Researcher: The target is an HTH arsR-type domain-containing protein from the Terrabacteria group: MDAVFRAMADPVRRILLDELASQGGQTLYELCVRLITNHAVGISRQGVSKHLSVLEEAGLIRVEADGRFRRHHLCLEPLTSGVAGWIAGLADGLPPQPPGQNEAEGQEP

The starting nanobody, numbered sequentially, is: QLQLVESGGGLVQPGGSLRLSCAASGFTLSDYSNAWVRQPHGKGLEYIATIFLPSGIIWYSDSVKGRFTISRDNAKNTLYLQMNSLKPEDTAMYYCAKTDEGDLGPYFGLYKGQGTQVTVSS

This is the structural model for those sequences.
């Protein structure tokens, strides 16, 4: 849980997750080109590689070997089951809010 | 000795076309991701078209999508850029490049040739 929150706390890492949601199986080179050109992110290859390591340690990506290439794939399970489950538990315990500040808080399907 | 030699640049009117060529020697182009990058005078490098490995996916920047076409002739070990509907903002030095996953820097230490000038002017 802590590693997932830490991994999500960086805008470049969220952009990397967005890219992998759009197209899985990208190499480090592909991600770097798309960060520079599509998102105006000026970051070194080493910086991107470090961000990918943080995402991998958090279980938010997995890496597939394809010959000499490393292909990165999105793994949403820590978010969809772990974080979402924790948020649902918080919502169930939340006391009623004062009038005029209510927002829909239920996780009703 | 690895070498990339760009050619086919020149002066062209707006709306015109050019075809750039990039002859590679000392290595096989299809073993690497290949790119065209450009540098307008006094500005930084810009990726414009790439053939990515291992997927083989071709990517274009939004600035050239629909107007430029990257291709490769493996028998001639040559990369091409067909540029149509040229605009004054396409004026730049054009380089072909190869990249290796192991290179460092914001452009991955691109190995690129000397470039070929494209000037779009009335």
């Amino acid at each position: 849980m802590d590693a997932v929150f830490r991994a999500m706390a960086d805008p470049v890492r969220r952009i990397l997750l967005d890219e992998l949601a759009s197209q899985g199986g990208q190499t480090l080179y592909e991600l770097c080109v798309r960060l520079i050109t599509n998102h105006a992110v000026g970051i070194s290859r080493q910086g991107v590689s470090k961000h990918l390591s943080v995402l991998e340690e958090a279980g938010l990506i997995r890496v597939e070997a394809d010959g000499r290439f490393r292909r990165h794939h999105l793994c949403l399970e820590p978010l969809t089951s772990g974080v979402a489950g924790w948020i649902a538990g918080l919502a169930d315990g939340l006391p009623p809010q004062p009038p005029g500040q209510n927002e829909a808080e239920g996780q009703e399907p | 000795q690895l070498q990339l030699v760009e050619s086919g640049g020149g002066l062209v009117q707006p709306g015109g076309s050019l075809r750039l060529s990039c002859a590679a020697s000392g290595f096989t182009l299809s073993d690497y991701s290949n790119a065209w990058v450009r540098q307008p005078h006094g500005k930084g490098l810009e990726y414009i078209a790439t053939i990515f490995l291992p997927s083989g996916i071709i990517w274009y920047s939004d600035s050239v999508k629909g107007r430029f076409t990257i291709s490769r002739d493996n028998a001639k070990n040559t990369l091409y850029l067909q540029m149509n509907s040229l605009k004054p903002e396409d004026t730049a030095m054009y380089y072909c490049a190869k990249t290796d996953e192991g290179d460092l820097g914001p452009y991955f230490g691109l190995y690129k040739g000397q470039g070929t000038q494209v000037t779009v002017s009335s």

Modeller: All structures and binding effects here are computed, so they are presumably reasonable guesses, not measurements.

Researcher: The first step is S33D+G102A. Binder S33 rests on target Y29, and G102 grazes target R45. Is that a gain, a loss or neutral for binding?

Modeller: A predicted loss. No reliable pose emerges. Aspartate may be costly to bury against the tyrosine ring, but either swap could be responsible.

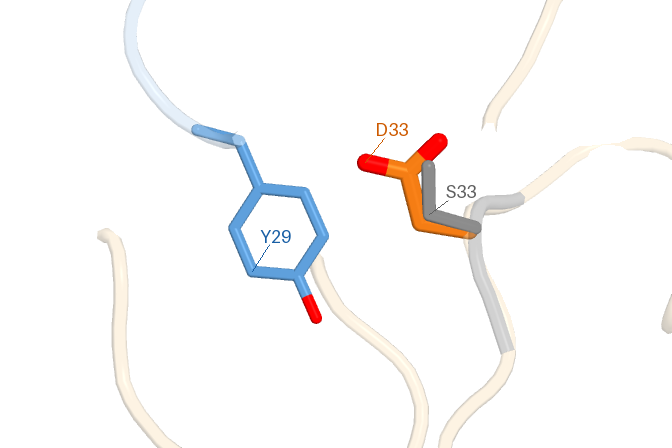
S33D is overlaid on the earlier pose beside target Y29, with the old side chain gray, the new one orange and target residues blue. Only one of the repeated predictions is pictured each time, with dashes for its possible hydrogen bonds; the text goes by what most predictions agree on, which may be fewer bonds.

Researcher: Binder A35 brushes target Y29, while F108 lies against target Y29, C32 and R45. Does A35F+F108I weaken binding?

Modeller: Yes, it is predicted to, and the binder's placement becomes uncertain. Crowding at 35 or losing the broad ring at 108 could explain that.

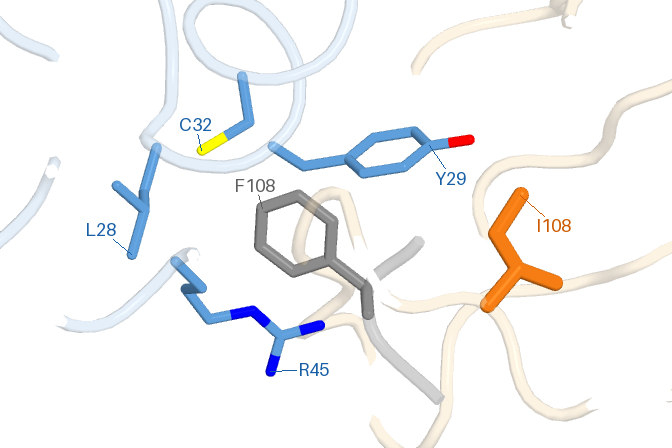
F108I is overlaid on the earlier pose among target L28, Y29, C32 and R45.

Researcher: Binder S55 just reaches target E30, and E101 leans on target F69. Would binding be better or worse after S55Q+E101I?

Modeller: Neither, it is expected to be similar, so we keep the start. Q55 hydrogen-bonds to target R71 and the G25 backbone, and I101 meets target R68. Extra hydrogen bonds may merely replace ones made with water.

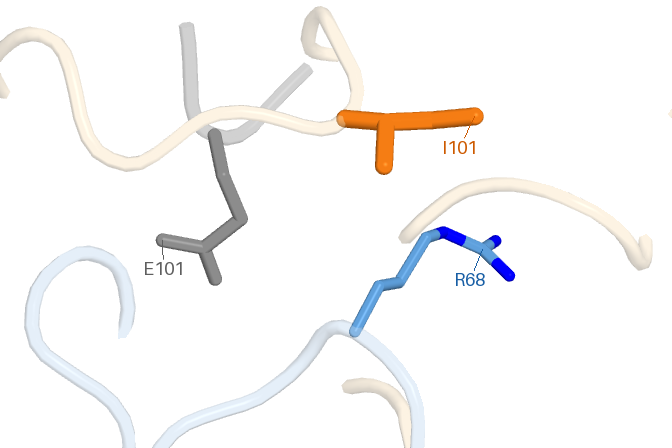
E101I appears beside target R68, with the old binder overlaid on the new pose.

Researcher: Binder L53 and P54 both touch target F69, and P54 also meets target R71. With L53S+P54S, does the binder hold on any differently?

Modeller: Not really; the predicted hold is much the same, so neither swap is kept. S54 hydrogen-bonds to target E30 and makes a backbone hydrogen bond with target R71, while S53 nearly leaves F69. Binder E101 also sits near the like-charged E30, so gains and costs may cancel.

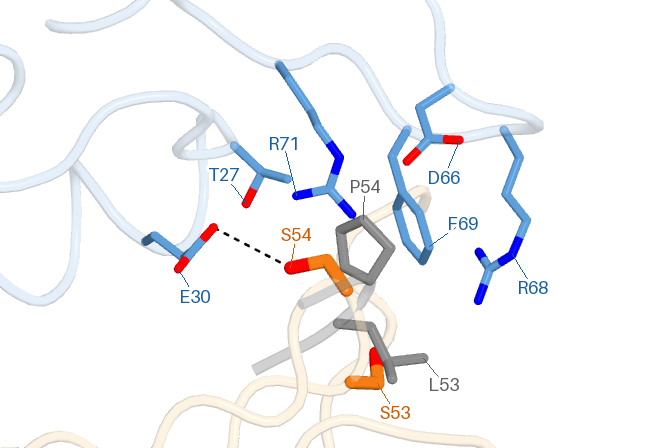
L53S+P54S is shown with target E30, F69 and R71.

Researcher: So if I introduce S33T alone, where serine rests on target Y29, does binding go down?

Modeller: Yes, predicted binding drops, with no dependable pose. Threonine adds only a methyl group, which suggests that space beside Y29 is tight.

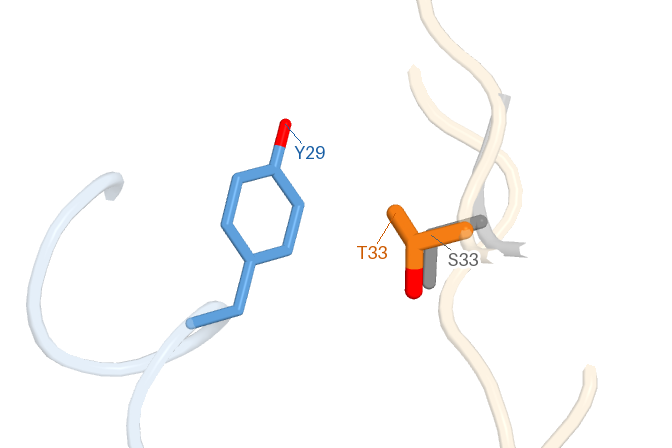
S33T is shown beside target Y29.

Researcher: Binder T99 sits against target Y29, and G102 skims target R45. Is T99W+G102Q a gain, a loss or neutral?

Modeller: A computed loss. The pose is too uncertain to read. Tryptophan may overfill the space by Y29, though the glutamine could also contribute.

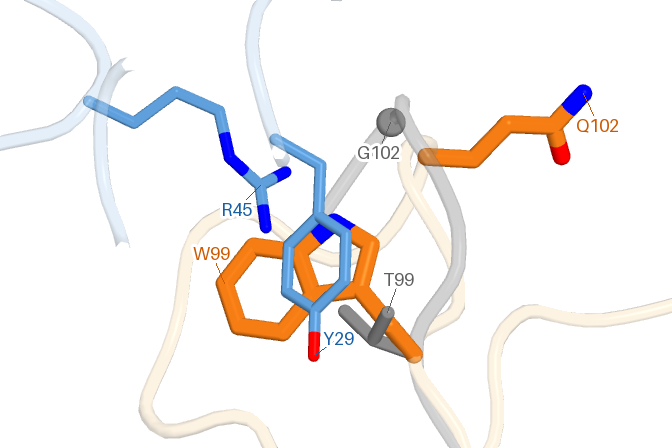
T99W+G102Q is overlaid on the earlier pose near target Y29 and R45.

Researcher: Binder F52 covers target Y29, E30 and V33, and L104 hardly reaches target R45. Does F52R+L104Y weaken binding?

Modeller: Yes, in the prediction, which finds no convincing pose. That helix face may prefer a nonpolar ring to a flexible charged chain, but the two swaps cannot be separated.

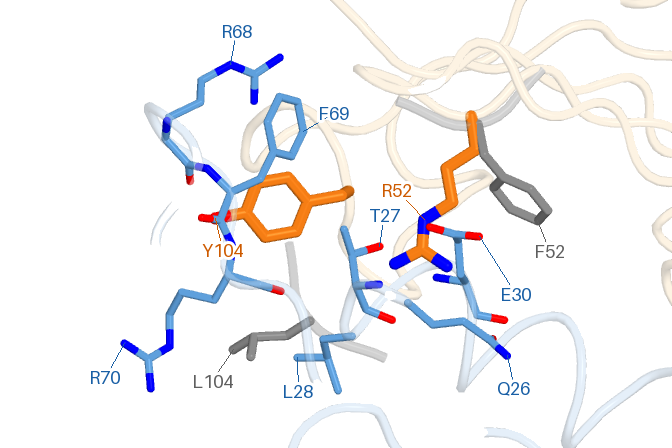
F52R+L104Y is overlaid on the earlier pose near target T27, E30, R68 and F69.

Researcher: Binder W59 lies on target V33 and T37. Would binding be better or worse after W59L?

Modeller: Far better, as modelled, making this the best design so far. L59 contacts target R34 and T37. The smaller hydrophobic side chain probably fits this helix more comfortably than a rigid indole does.

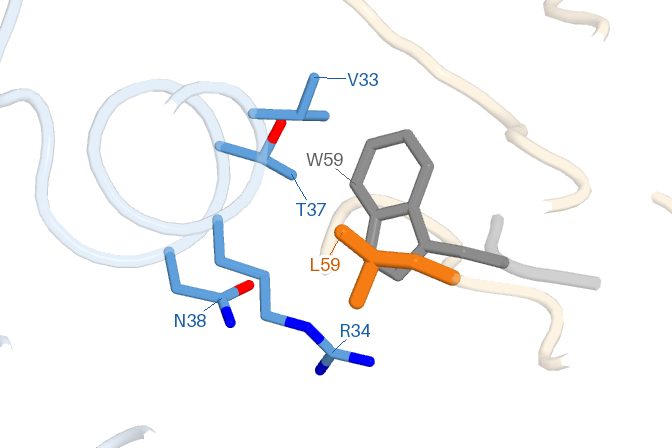
W59L is shown with target V33, R34, T37 and N38.

Researcher: In that design, binder G102 brushes target R45 and R68, and L104 has no consistent partner. Does G102D+L104E change the hold?

Modeller: Yes, it is predicted to hold on better, and both swaps carry forward. D102 forms a salt bridge with target loop residue R68, while E104 only grazes R45. Acidic side chains plausibly suit these arginines, though neither swap can take sole credit.

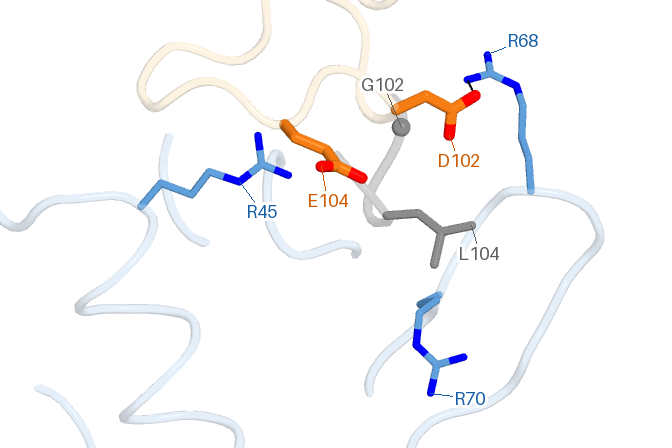
G102D+L104E is shown with target R45, R68 and R70.

Researcher: Binder P54 now rests on target F69, and I57 on target Q23. If I introduce P54S+I57V, does binding go down?

Modeller: No, predicted binding goes up, and this becomes the best design so far. S54 keeps F69 and again bonds with target E30 and R71, and binder S55 also hydrogen-bonds to E30. V57 only skims target Q23 and R34. The polar network may pay off now that binder L53 is retained, although I57V could contribute.

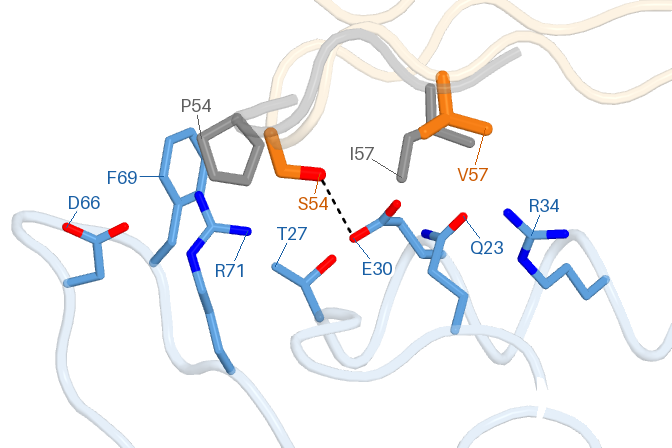
P54S+I57V is shown with target Q23, E30, R34, F69 and R71.

Researcher: How would you label F52Y, where the binder's ring covers target Y29, E30 and V33: gain, loss or neutral?

Modeller: A large predicted loss. Y52 keeps those contacts and adds a hydrogen bond to the E30 backbone, so the contacts don't explain it. Perhaps burying the hydroxyl costs more than the bond returns.

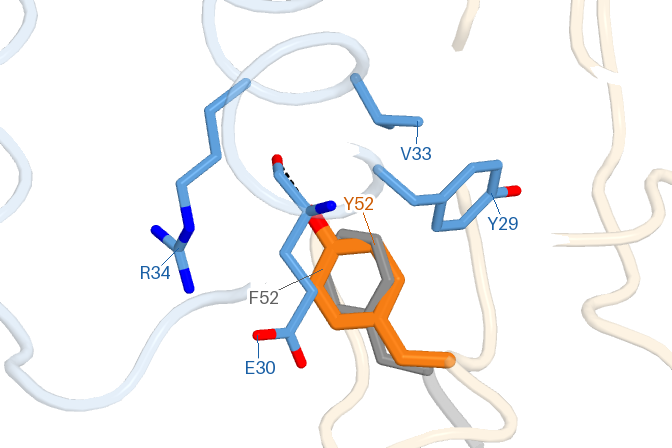
F52Y is shown with target Y29, E30, V33 and R34.

Researcher: Binder S54 bonds with target E30 and R71 and touches F69. Does S54I weaken binding?

Modeller: Yes, sharply, according to the prediction. I54 keeps F69 but loses the hydrogen bonds, and binder L53 comes off F69. Isoleucine has no hydroxyl for E30, and its bulk probably shifts the loop.

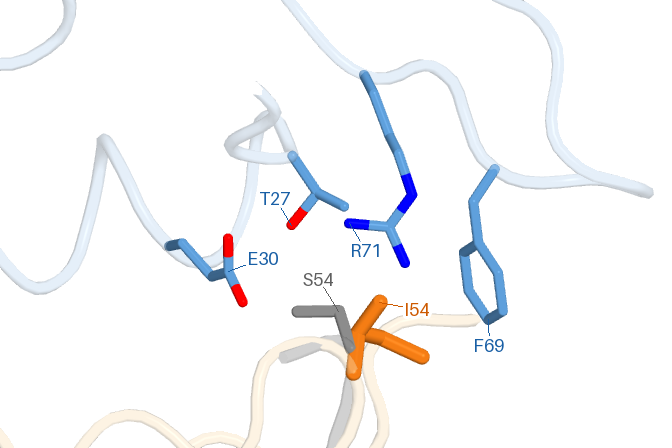
S54I is shown with target T27, E30, F69 and R71.

Researcher: T50W+S54Q replaces that same bonded serine, plus binder T50, which touches target V33. Better or worse?

Modeller: Far worse, as computed. W50 keeps V33 and hydrogen-bonds to target T37, but Q54 loses the serine's bonds, and binder L53 and L59 leave target F69 and V33, respectively. Polarity alone may not suffice at 54, though the tryptophan could share the blame.

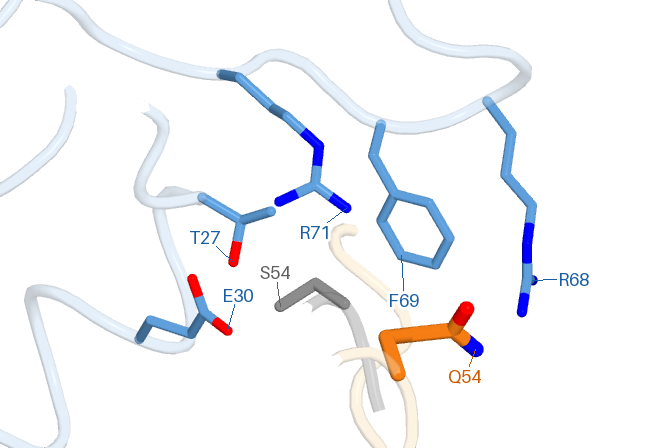
S54Q is shown with target E30, F69 and R71.

Researcher: Binder S55 hydrogen-bonds to target E30. With S55Y, does the binder hold on any differently?

Modeller: Yes, it is expected to lose much of its hold. Y55 lies against target R71 and gives up the E30 bond, which is the likely cost. Glutamine was tolerated here earlier, when there was no such bond to lose.

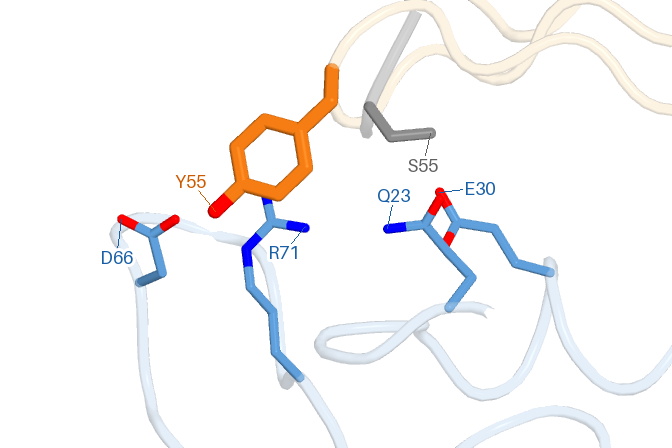
S55Y is shown with target Q23, E30, D66 and R71.

Researcher: Binder L59 now spans target V33, R34 and T37. If I introduce L59W, does binding go down?

Modeller: Yes, predicted binding drops steeply. W59 touches the same residues, but binder S33, Y47 and T50 lose target Y29, I36 and V33, respectively. The larger ring seems to disturb the packing around it.

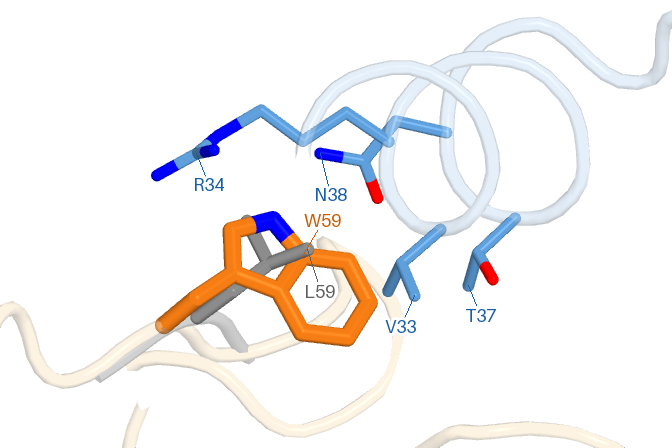
L59W is shown with target V33, R34, T37 and N38.

Researcher: L59W+E101D replaces that leucine along with binder E101, which hydrogen-bonds to target T27 and touches target Y29 and F69. Gain, loss or neutral?

Modeller: A predicted loss. W59 keeps the leucine's partners, and D101 keeps the T27 bond and both rings, but binder Y47 and T50 again lose contacts. Tryptophan is the likely cause. The milder drop hints that aspartate offsets some of it.

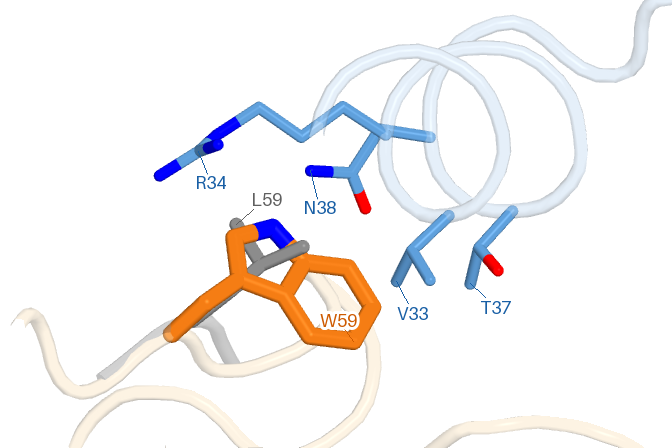
L59W from the paired swap is shown with target V33, R34, T37 and N38.

Researcher: Which design comes out best overall?

Modeller: The one carrying P54S+I57V+W59L+G102D+L104E, predicted to bind far better than the start: QLQLVESGGGLVQPGGSLRLSCAASGFTLSDYSNAWVRQPHGKGLEYIATIFLSSGVILYSDSVKGRFTISRDNAKNTLYLQMNSLKPEDTAMYYCAKTDEDDEGPYFGLYKGQGTQVTVSS

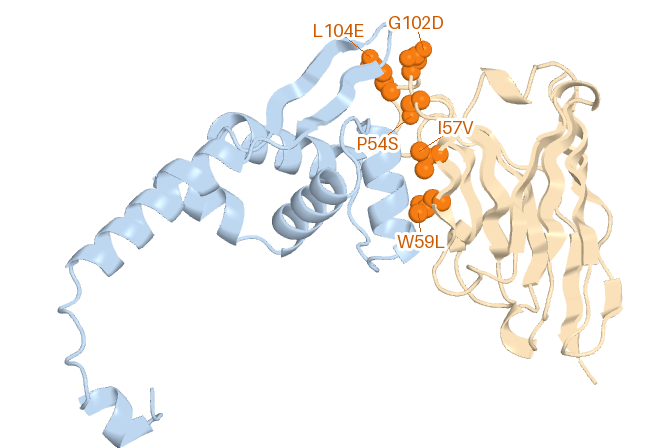
The whole final complex shows the target in pale blue and the binder in pale orange, with side chains that differ from the start as orange spheres.

Researcher: What does this target want from a binder?

Modeller: The predictions favor a close fit around target Y29, using the binder's small S33 and T99 and its phenylalanines at 52 and 108. Farther along that helix, target V33, R34 and T37 suit a medium-sized hydrophobic residue, leucine, at binder position 59.

They also favor serines at binder 54 and 55 to hydrogen-bond with target E30, while binder L53 stays on target F69 and an acidic residue at 101 reaches target T27. The binder's acidic pair D102 and E104 is favored near target R68 and R45, with D102 making the salt bridge.

They argue against tryptophan at binder 59, tyrosine at 52, extra bulk at 33, and large side chains that break the hydrogen bonds at 54 and 55.